# Nanobody design against a Eubacterium carrier domain

A serine in an Asp-Ser-Leu motif is the landmark of this site on the carrier domain-containing protein from Eubacterium sp. AF36-5BH. It begins a helix whose exposed leucines and valines lead toward a cluster of acidic residues.

Target sequence: MRRENAVDIKEGVIECIETIISEIVSGIVVDENTLISREIGIDSLGIVSLVLELEDKFEIDLDDYLADIRSCKDVKTLIEVVTKAKNS

Starting nanobody (VHH) sequence: QVQLQESGGGLVQPGGSLRLSCAASGSIFSDYYFGWYRQAPGKQRELVAAILSDDFPEYADSVKGRFTISRDNAKNTVYLQMNSLKPEDTAVYYCTARKKGRSRLYWGQGTQVTVSS

Structure prediction before any mutation:
């Protein structure tokens, strides 16, 4: 039985990022202070893949948050955006 | 469920241009994100362009500056304008759609693009 505390938003966001970068880079530990950039393997299509992965993970529609997601510079800020979207 | 039909593929010389069209039917067009994948012989499918909203087109580095994705909500059609074509752009191009907030990816049948002198 799945635990009642739904997927921890922080851990779920980190998992989505790890899924995206796993075929591109190695040896990167993702945490909330990690910058979302080409340096970890996330280019412009990586942002699209990330939006899609997040929508799938959390079963939410991120259409109204696309500009906010594009402007996120680190994982912490992205977690805040996903939290806001999930609570709407 | 959404149905996708591509058109506009063909044979073109290097440096030439083509415009691919993807007609979407059977569902509400505005409920979907759209993209274009391509698959060259012996290669895996790769995403080359996606449009999440009119202000959110994104591209693979290999096509950026040469390809433009757009959507026409009045005509329920997605376009891929391909300029400055190179032999490495030779592939079957697939229109794709995904309903916002859902994981299922819908695929068209594909249209062949061949860039050869």
């Amino acid at each position: 039985m799945r635990r009642e505390n739904a997927v921890d938003i922080k851990e779920g966001v980190i998992e989505c990022i790890e899924t995206i970068i796993s075929e591109i880079v190695s040896g990167i530990v993702v945490d909330e202070n990690t910058l979302i950039s080409r340096e970890i393997g996330i280019d412009s299509l990586g942002i699209v893949s990330l939006v899609l992965e997040l929508e799938d993970k959390f079963e939410i529609d991120l259409d109204d948050y696309l500009a906010d997601i594009r402007s996120c510079k680190d994982v912490k800020t992205l977690i805040e955006v996903v939290t806001k979207a999930k609570n709407s | 469920q959404v149905q996708l039909q591509e058109s506009g593929g063909g044979l073109v010389q290097p440096g030439g241009s083509l415009r691919l069209s993807c007609a979407a039917s059977g569902s509400i067009f505005s409920d979907y994100y759209f993209g274009w994948y391509r698959q060259a012989p012996g290669k895996q499918r790769e995403l080359v362009a996606a449009i999440l909203s009119d202000d959110f087109p994104e591209y693979a580095d290999s096509v950026k500056g040469r390809f433009t994705i757009s959507r026409d909500n009045a005509k329920n059609t997605v376009y891929l304008q391909m300029n400055s074509l190179k032999p490495e752009d030779t592939a079957v191009y697939y229109c794709t759609a995904r309903k916002k907030g859902r994981s299922r990816l819908y695929w068209g049948q594909g249209t062949q693009v061949t860039v050869s002198s």

All structures and binding effects described here come from computation, not measurement. Residues are numbered sequentially along each chain, without an antibody numbering scheme.

In the starting model, the binder's CDR2 covers the hydrophobic part of the site with Ala50, Leu52 and Phe56, while its Glu58 pairs with target Arg70. The binder's Tyr33, in CDR1, and its CDR3 loop face the target's Leu52, Glu55, Asp56 and Asp63.

Design 1. F56Y+R98K leaves predicted binding essentially unchanged. In CDR2, Tyr56 keeps the phenylalanine's contacts with target Leu66 and Arg70 but touches Val48 in place of Ile47. In CDR3, Lys98 still rests against target Leu52 and adds salt bridges to Glu55 and Asp56. These new charge pairs bring no net benefit, although the two edits could be offsetting each other. Neither is carried forward.

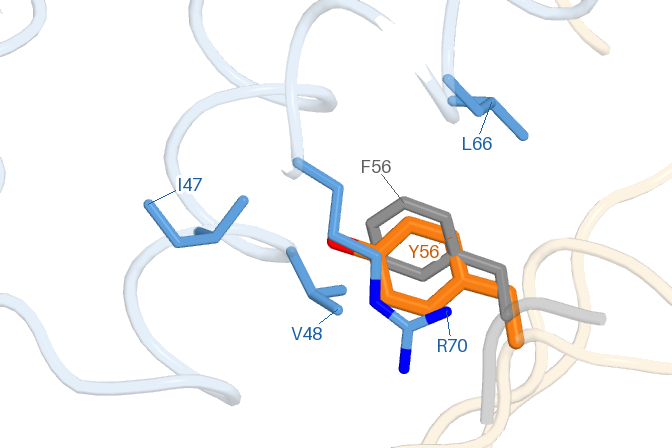
F56Y is shown with the old side chain in gray, the new one in orange, and target Ile47, Val48, Leu66 and Arg70 in blue. Only one of the repeated predictions is pictured each time, with dashes for its possible hydrogen bonds; the text follows the consensus of the predictions, so the two can differ.

Design 2. L52K+F56L is expected to reduce affinity greatly. In the starting design, these two CDR2 residues together cover target Ile47, Val48, Val51 and Leu66. The variant cannot be placed reliably on the target, so its contacts are unknown. Burying a lysine among hydrophobic side chains is probably costly, and losing the ring may add to the cost. The starting design stays.

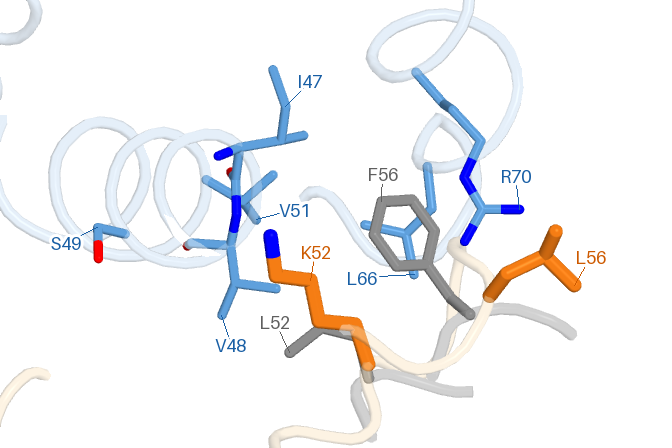
L52K+F56L is laid onto the earlier design's pose, beside target Ile47, Val48, Ser49, Val51, Leu66 and Arg70.

Design 3. With Y33R in CDR1, predicted binding is greatly improved. The tyrosine lies against target Leu52 and hydrogen-bonds to Glu55 and the backbone of Asp63. Arginine keeps the leucine contact and forms salt bridges with target Glu55, Asp61 and Asp63. Its shape seems well suited to this boundary, with an aliphatic stem for the hydrophobic edge and a broad, positive tip for the clustered carboxylates. Y33R is carried forward in the best design so far.

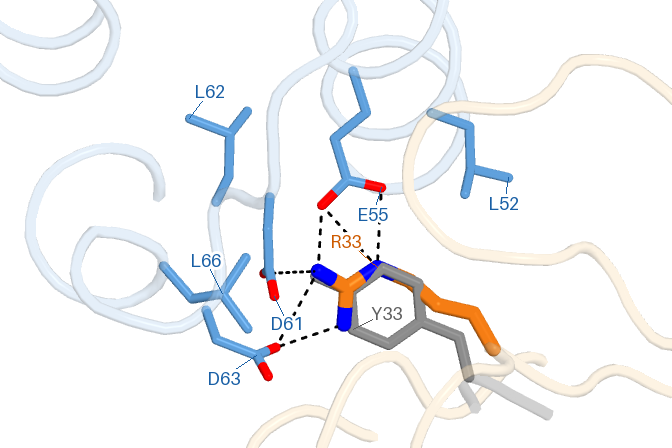
Y33R is shown with target Leu52, Glu55, Asp61, Leu62, Asp63 and Leu66.

Design 4. D55E+E58V, both in CDR2, sharply reduces predicted binding. Binder residue 55 only grazes target Arg70, whether it is aspartate or glutamate. Val58 retains the contacts with target Ser44 and Val48 but cannot replace the glutamate's salt bridge to Arg70. That lost charge pair is the likelier cause, though neither edit is tested alone. Both are dropped.

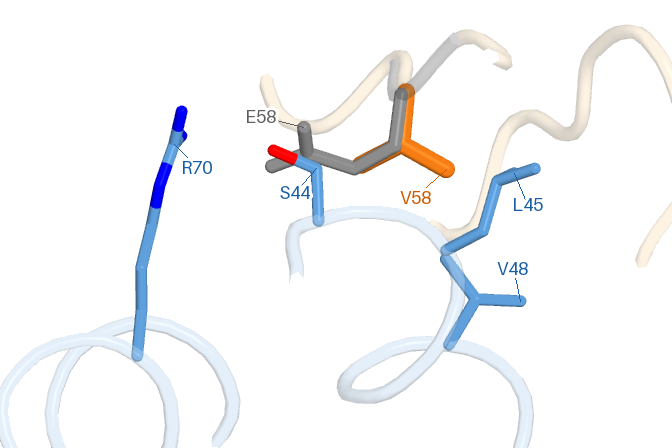
E58V is shown with target Ser44, Leu45, Val48 and Arg70.

Design 5. F56T is expected to cause a large loss of affinity. The binder's Phe56 spans target Ile47, Leu66 and Arg70, whereas the threonine variant yields no trustworthy model of the complex. A short, branched, partly polar side chain probably cannot cover the surface that the ring does. Phenylalanine is retained.

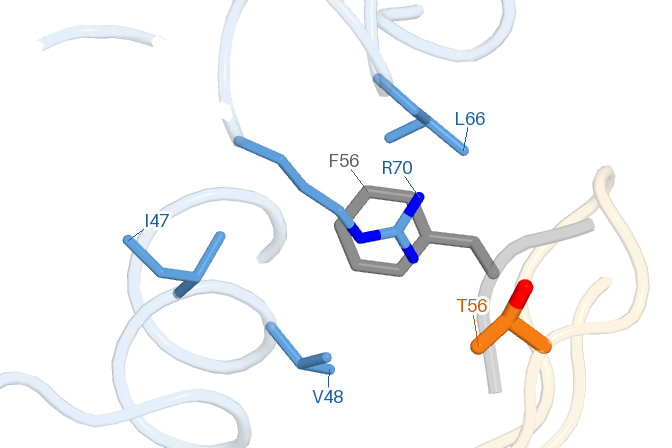
F56T appears beside target Ile47, Val48, Leu66 and Arg70.

Design 6. For A50R+L52F, predicted binding is much reduced. In the best design so far, binder Ala50 touches target Val48, and binder Leu52 nestles among target Val48, Val51, Leu52 and Leu66. No dependable binding arrangement emerges after the edits. Both add bulk where the fit is already close, and one adds a charge, so crowding is a plausible explanation that cannot be pinned on either. Neither is kept.

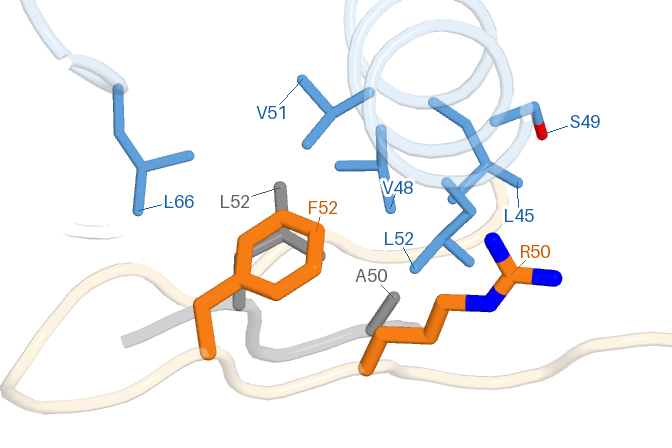
A50R+L52F is shown with target Leu45, Val48, Ser49, Val51, Leu52 and Leu66.

Design 7. F56L on its own reduces predicted binding substantially. Leucine still reaches target Leu66 and Arg70 but loses Ile47, and the binder's Leu52 parts from the target's Leu52. A new backbone hydrogen bond from binder Tyr59 to target Ser44 and added contact between binder Lys100 and target Asp63 do not compensate. Hydrophobicity alone appears insufficient at position 56, where a flat ring may fit better against the target's arginine. The edit is discarded.

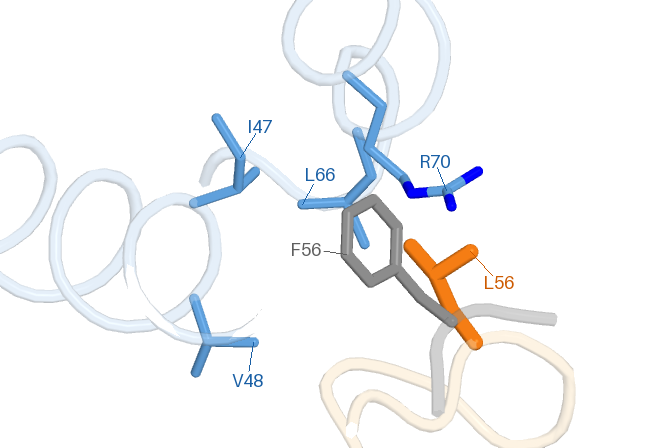
F56L is drawn with target Ile47, Val48, Leu66 and Arg70.

Design 8. With F56H, affinity is expected to fall steeply. The phenylalanine's contacts with target Ile47, Leu66 and Arg70 give way to a complex too uncertain to interpret. Histidine is flat and aromatic, but it is also smaller and more polar, which suggests that the size and nonpolar face of the ring matter too. The best design so far still carries only Y33R.

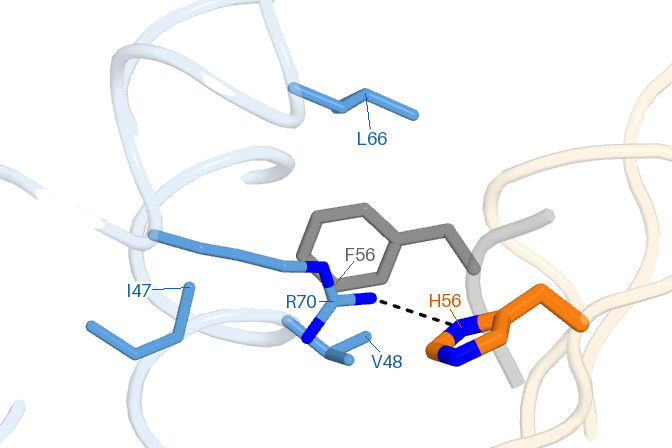
F56H is shown near target Ile47, Val48, Leu66 and Arg70.

Design 9. F56Y+R102G improves predicted binding. Tyr56 lies against target Leu66 and Arg70 without the former Ile47 contact, while CDR3 residue 102 only brushes target Asp56 before and after. Elsewhere, binder Glu58 gains a hydrogen bond to target Ser44, and binder Lys100 settles against target Asp61 and Asp63, but some contacts with target Val48, Leu52 and Asp56 disappear. Glycine may let CDR3 relax, although neither edit is isolated and the credit belongs to the pair. Both join Y33R in the best design so far.

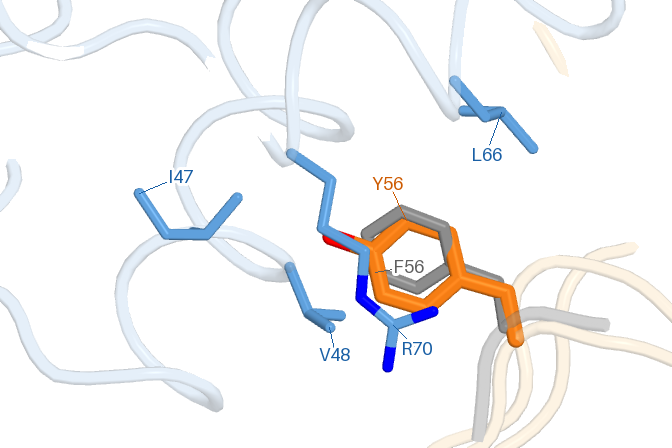
F56Y appears with target Ile47, Val48, Leu66 and Arg70.

Design 10. S53L, in CDR2, is expected to reduce affinity. The serine hardly reaches target Leu66, and leucine makes fuller contact with it. Binder Ala50 and Ser103 also gain contacts with target Val48 and Asp56, respectively, while binder Lys100 loses its packing against target Asp63. These changes do not readily explain the outcome, and they show that added contact need not help. Ser53 stays.

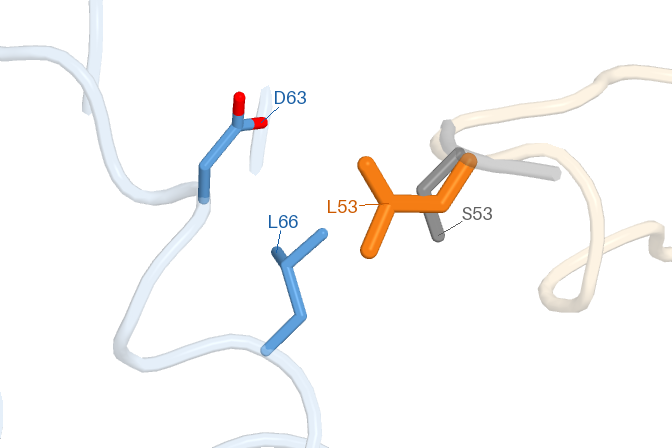
S53L is shown with target Asp63 and Leu66.

Design 11. After R33M, predicted binding is greatly reduced. The binder's Arg33 bridges to target Glu55, Asp61 and Asp63, and with methionine there the nanobody has no well-defined position on the target. Methionine offers a long nonpolar chain but neither the charge of arginine nor the hydroxyl of the original tyrosine. The acidic cluster therefore seems to need a hydrogen-bond donor, preferably a positive one. Arginine is retained.

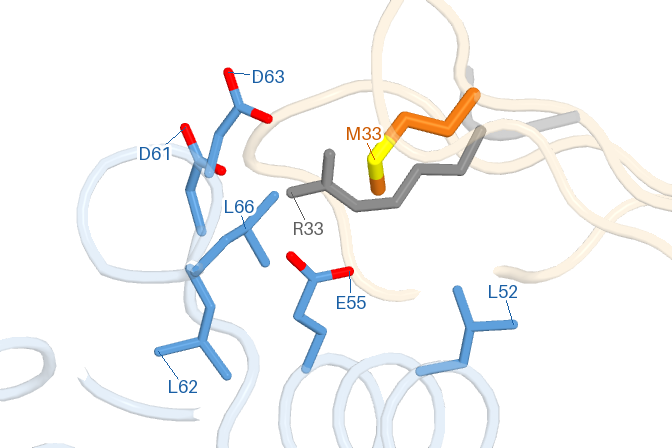
R33M is drawn beside target Leu52, Glu55, Asp61, Leu62, Asp63 and Leu66.

Design 12. Y56R brings a large drop in expected affinity. The tyrosine rests on target Leu66 and Arg70, but no reliable contacts can be assigned to its replacement. Unlike binder position 33, this position faces a leucine and a positive charge, so arginine probably introduces repulsion while giving up the ring's packing. The edit is not kept.

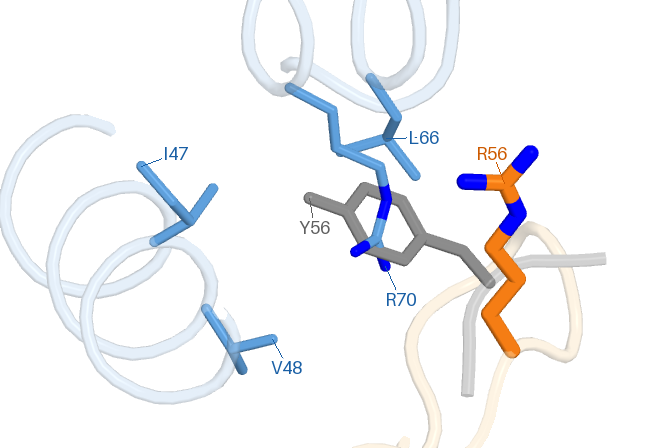
Y56R is shown with target Ile47, Val48, Leu66 and Arg70.

Design 13. L52F+G101N strongly reduces predicted binding. Beforehand, binder Leu52 contacts target Val48, Val51 and Leu66, and Gly101 in CDR3 skims target Glu55, Asp56, Glu59 and Ile60. The variant's placement is uncertain. As in design 6, phenylalanine may be too bulky for the leucine's place, but asparagine could also disturb CDR3. Both edits are set aside.

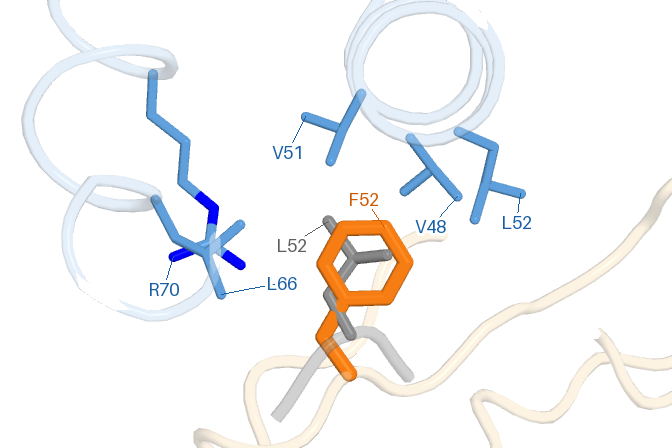
L52F appears with target Val48, Val51, Leu52, Leu66 and Arg70.

Design 14. G101S is expected to reduce affinity. Where the binder's glycine makes only glancing contact, serine presses against target Glu59 and Ile60. The contacts alone do not account for the loss. The loop may rely on a backbone shape that glycine adopts easily, or there may be little room for a side chain. Gly101 remains.

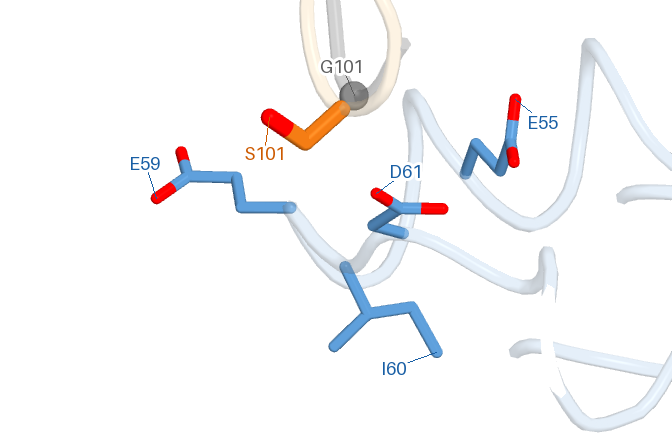
G101S is shown with target Glu55, Glu59, Ile60 and Asp61.

Design 15. With S103G in CDR3, predicted binding is improved. Ser103 scarcely meets target Asp56, whereas Gly103 forms a backbone hydrogen bond to it. The binder's Leu52 also regains contact with the target's Leu52. Removing the side chain plausibly lets the main chain turn toward the aspartate. The edit is carried forward in the best design so far.

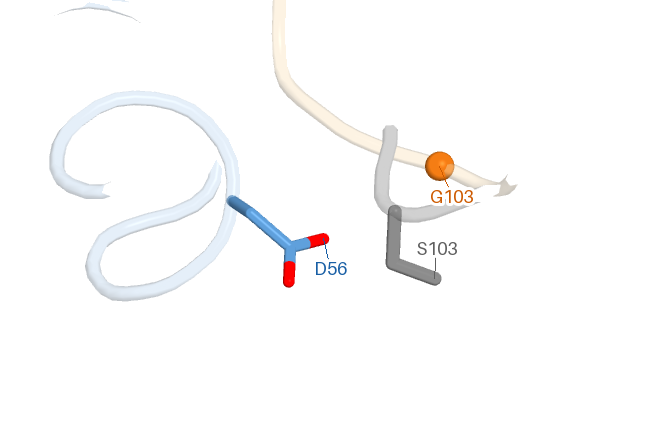
S103G is drawn next to target Asp56.

Design 16. L52S+Y59S, both in CDR2, is expected to reduce affinity severely. Binder Leu52 sits among target Val48, Val51, Leu52 and Leu66, while binder Tyr59 lies at the fringe of target Ser44 and Leu45. With two serines, no convincing complex is obtained. Losing the central hydrophobic side chain is the more obvious explanation, though the tyrosine might support the nanobody's own structure. Neither edit is adopted.

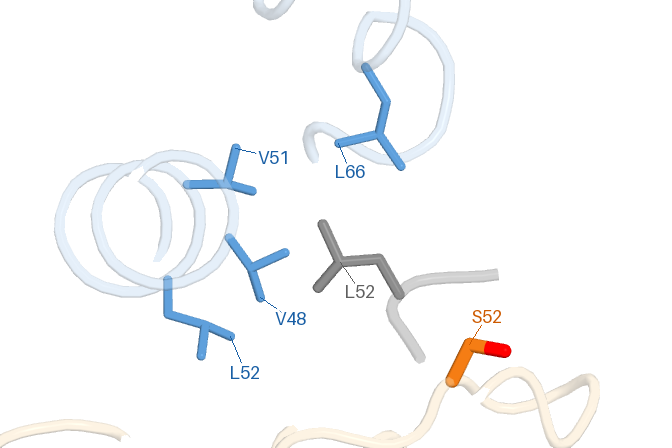
L52S is shown with target Val48, Val51, Leu52 and Leu66.

The best design overall is design 15, which carries Y33R+F56Y+R102G+S103G. Its predicted binding is greatly improved over the start, and its interface is modelled with confidence.

Final sequence: QVQLQESGGGLVQPGGSLRLSCAASGSIFSDYRFGWYRQAPGKQRELVAAILSDDYPEYADSVKGRFTISRDNAKNTVYLQMNSLKPEDTAVYYCTARKKGGGRLYWGQGTQVTVSS

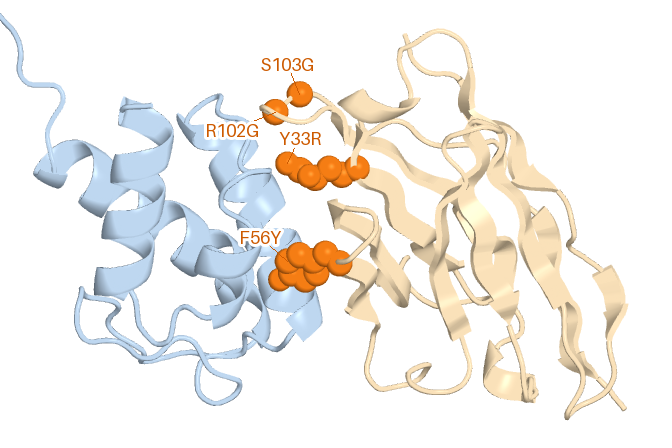
The whole final complex is shown with the target in pale blue, the binder in pale orange, and side chains that differ from the start as orange spheres.

The predictions favor a binder that matches each part of this site with its own chemistry. The target's acidic cluster of Glu55, Asp61 and Asp63 is best served by arginine at binder position 33, with binder Lys100 alongside. The hydrophobic patch of target Val48, Val51, Leu52 and Leu66 suits leucine at binder position 52. Every design replacing that leucine has much weaker predicted binding, although each also carries a second edit. Around target Arg70, the models prefer phenylalanine or tyrosine at binder position 56 and, on less direct evidence, a salt-bridging glutamate at 58. In CDR3 they favor glycine at 101 and 103, while glycine at 102 is supported only together with F56Y.

The changes to avoid, by the same predictions, are methionine at binder position 33, charged, small polar or bulkier residues at 52, and replacements at 56 that lack a six-membered aromatic ring. Enlarging binder residue 53 or 101 to reach more of the target is also disfavored in the cases tried, since the added contacts come with lower expected affinity.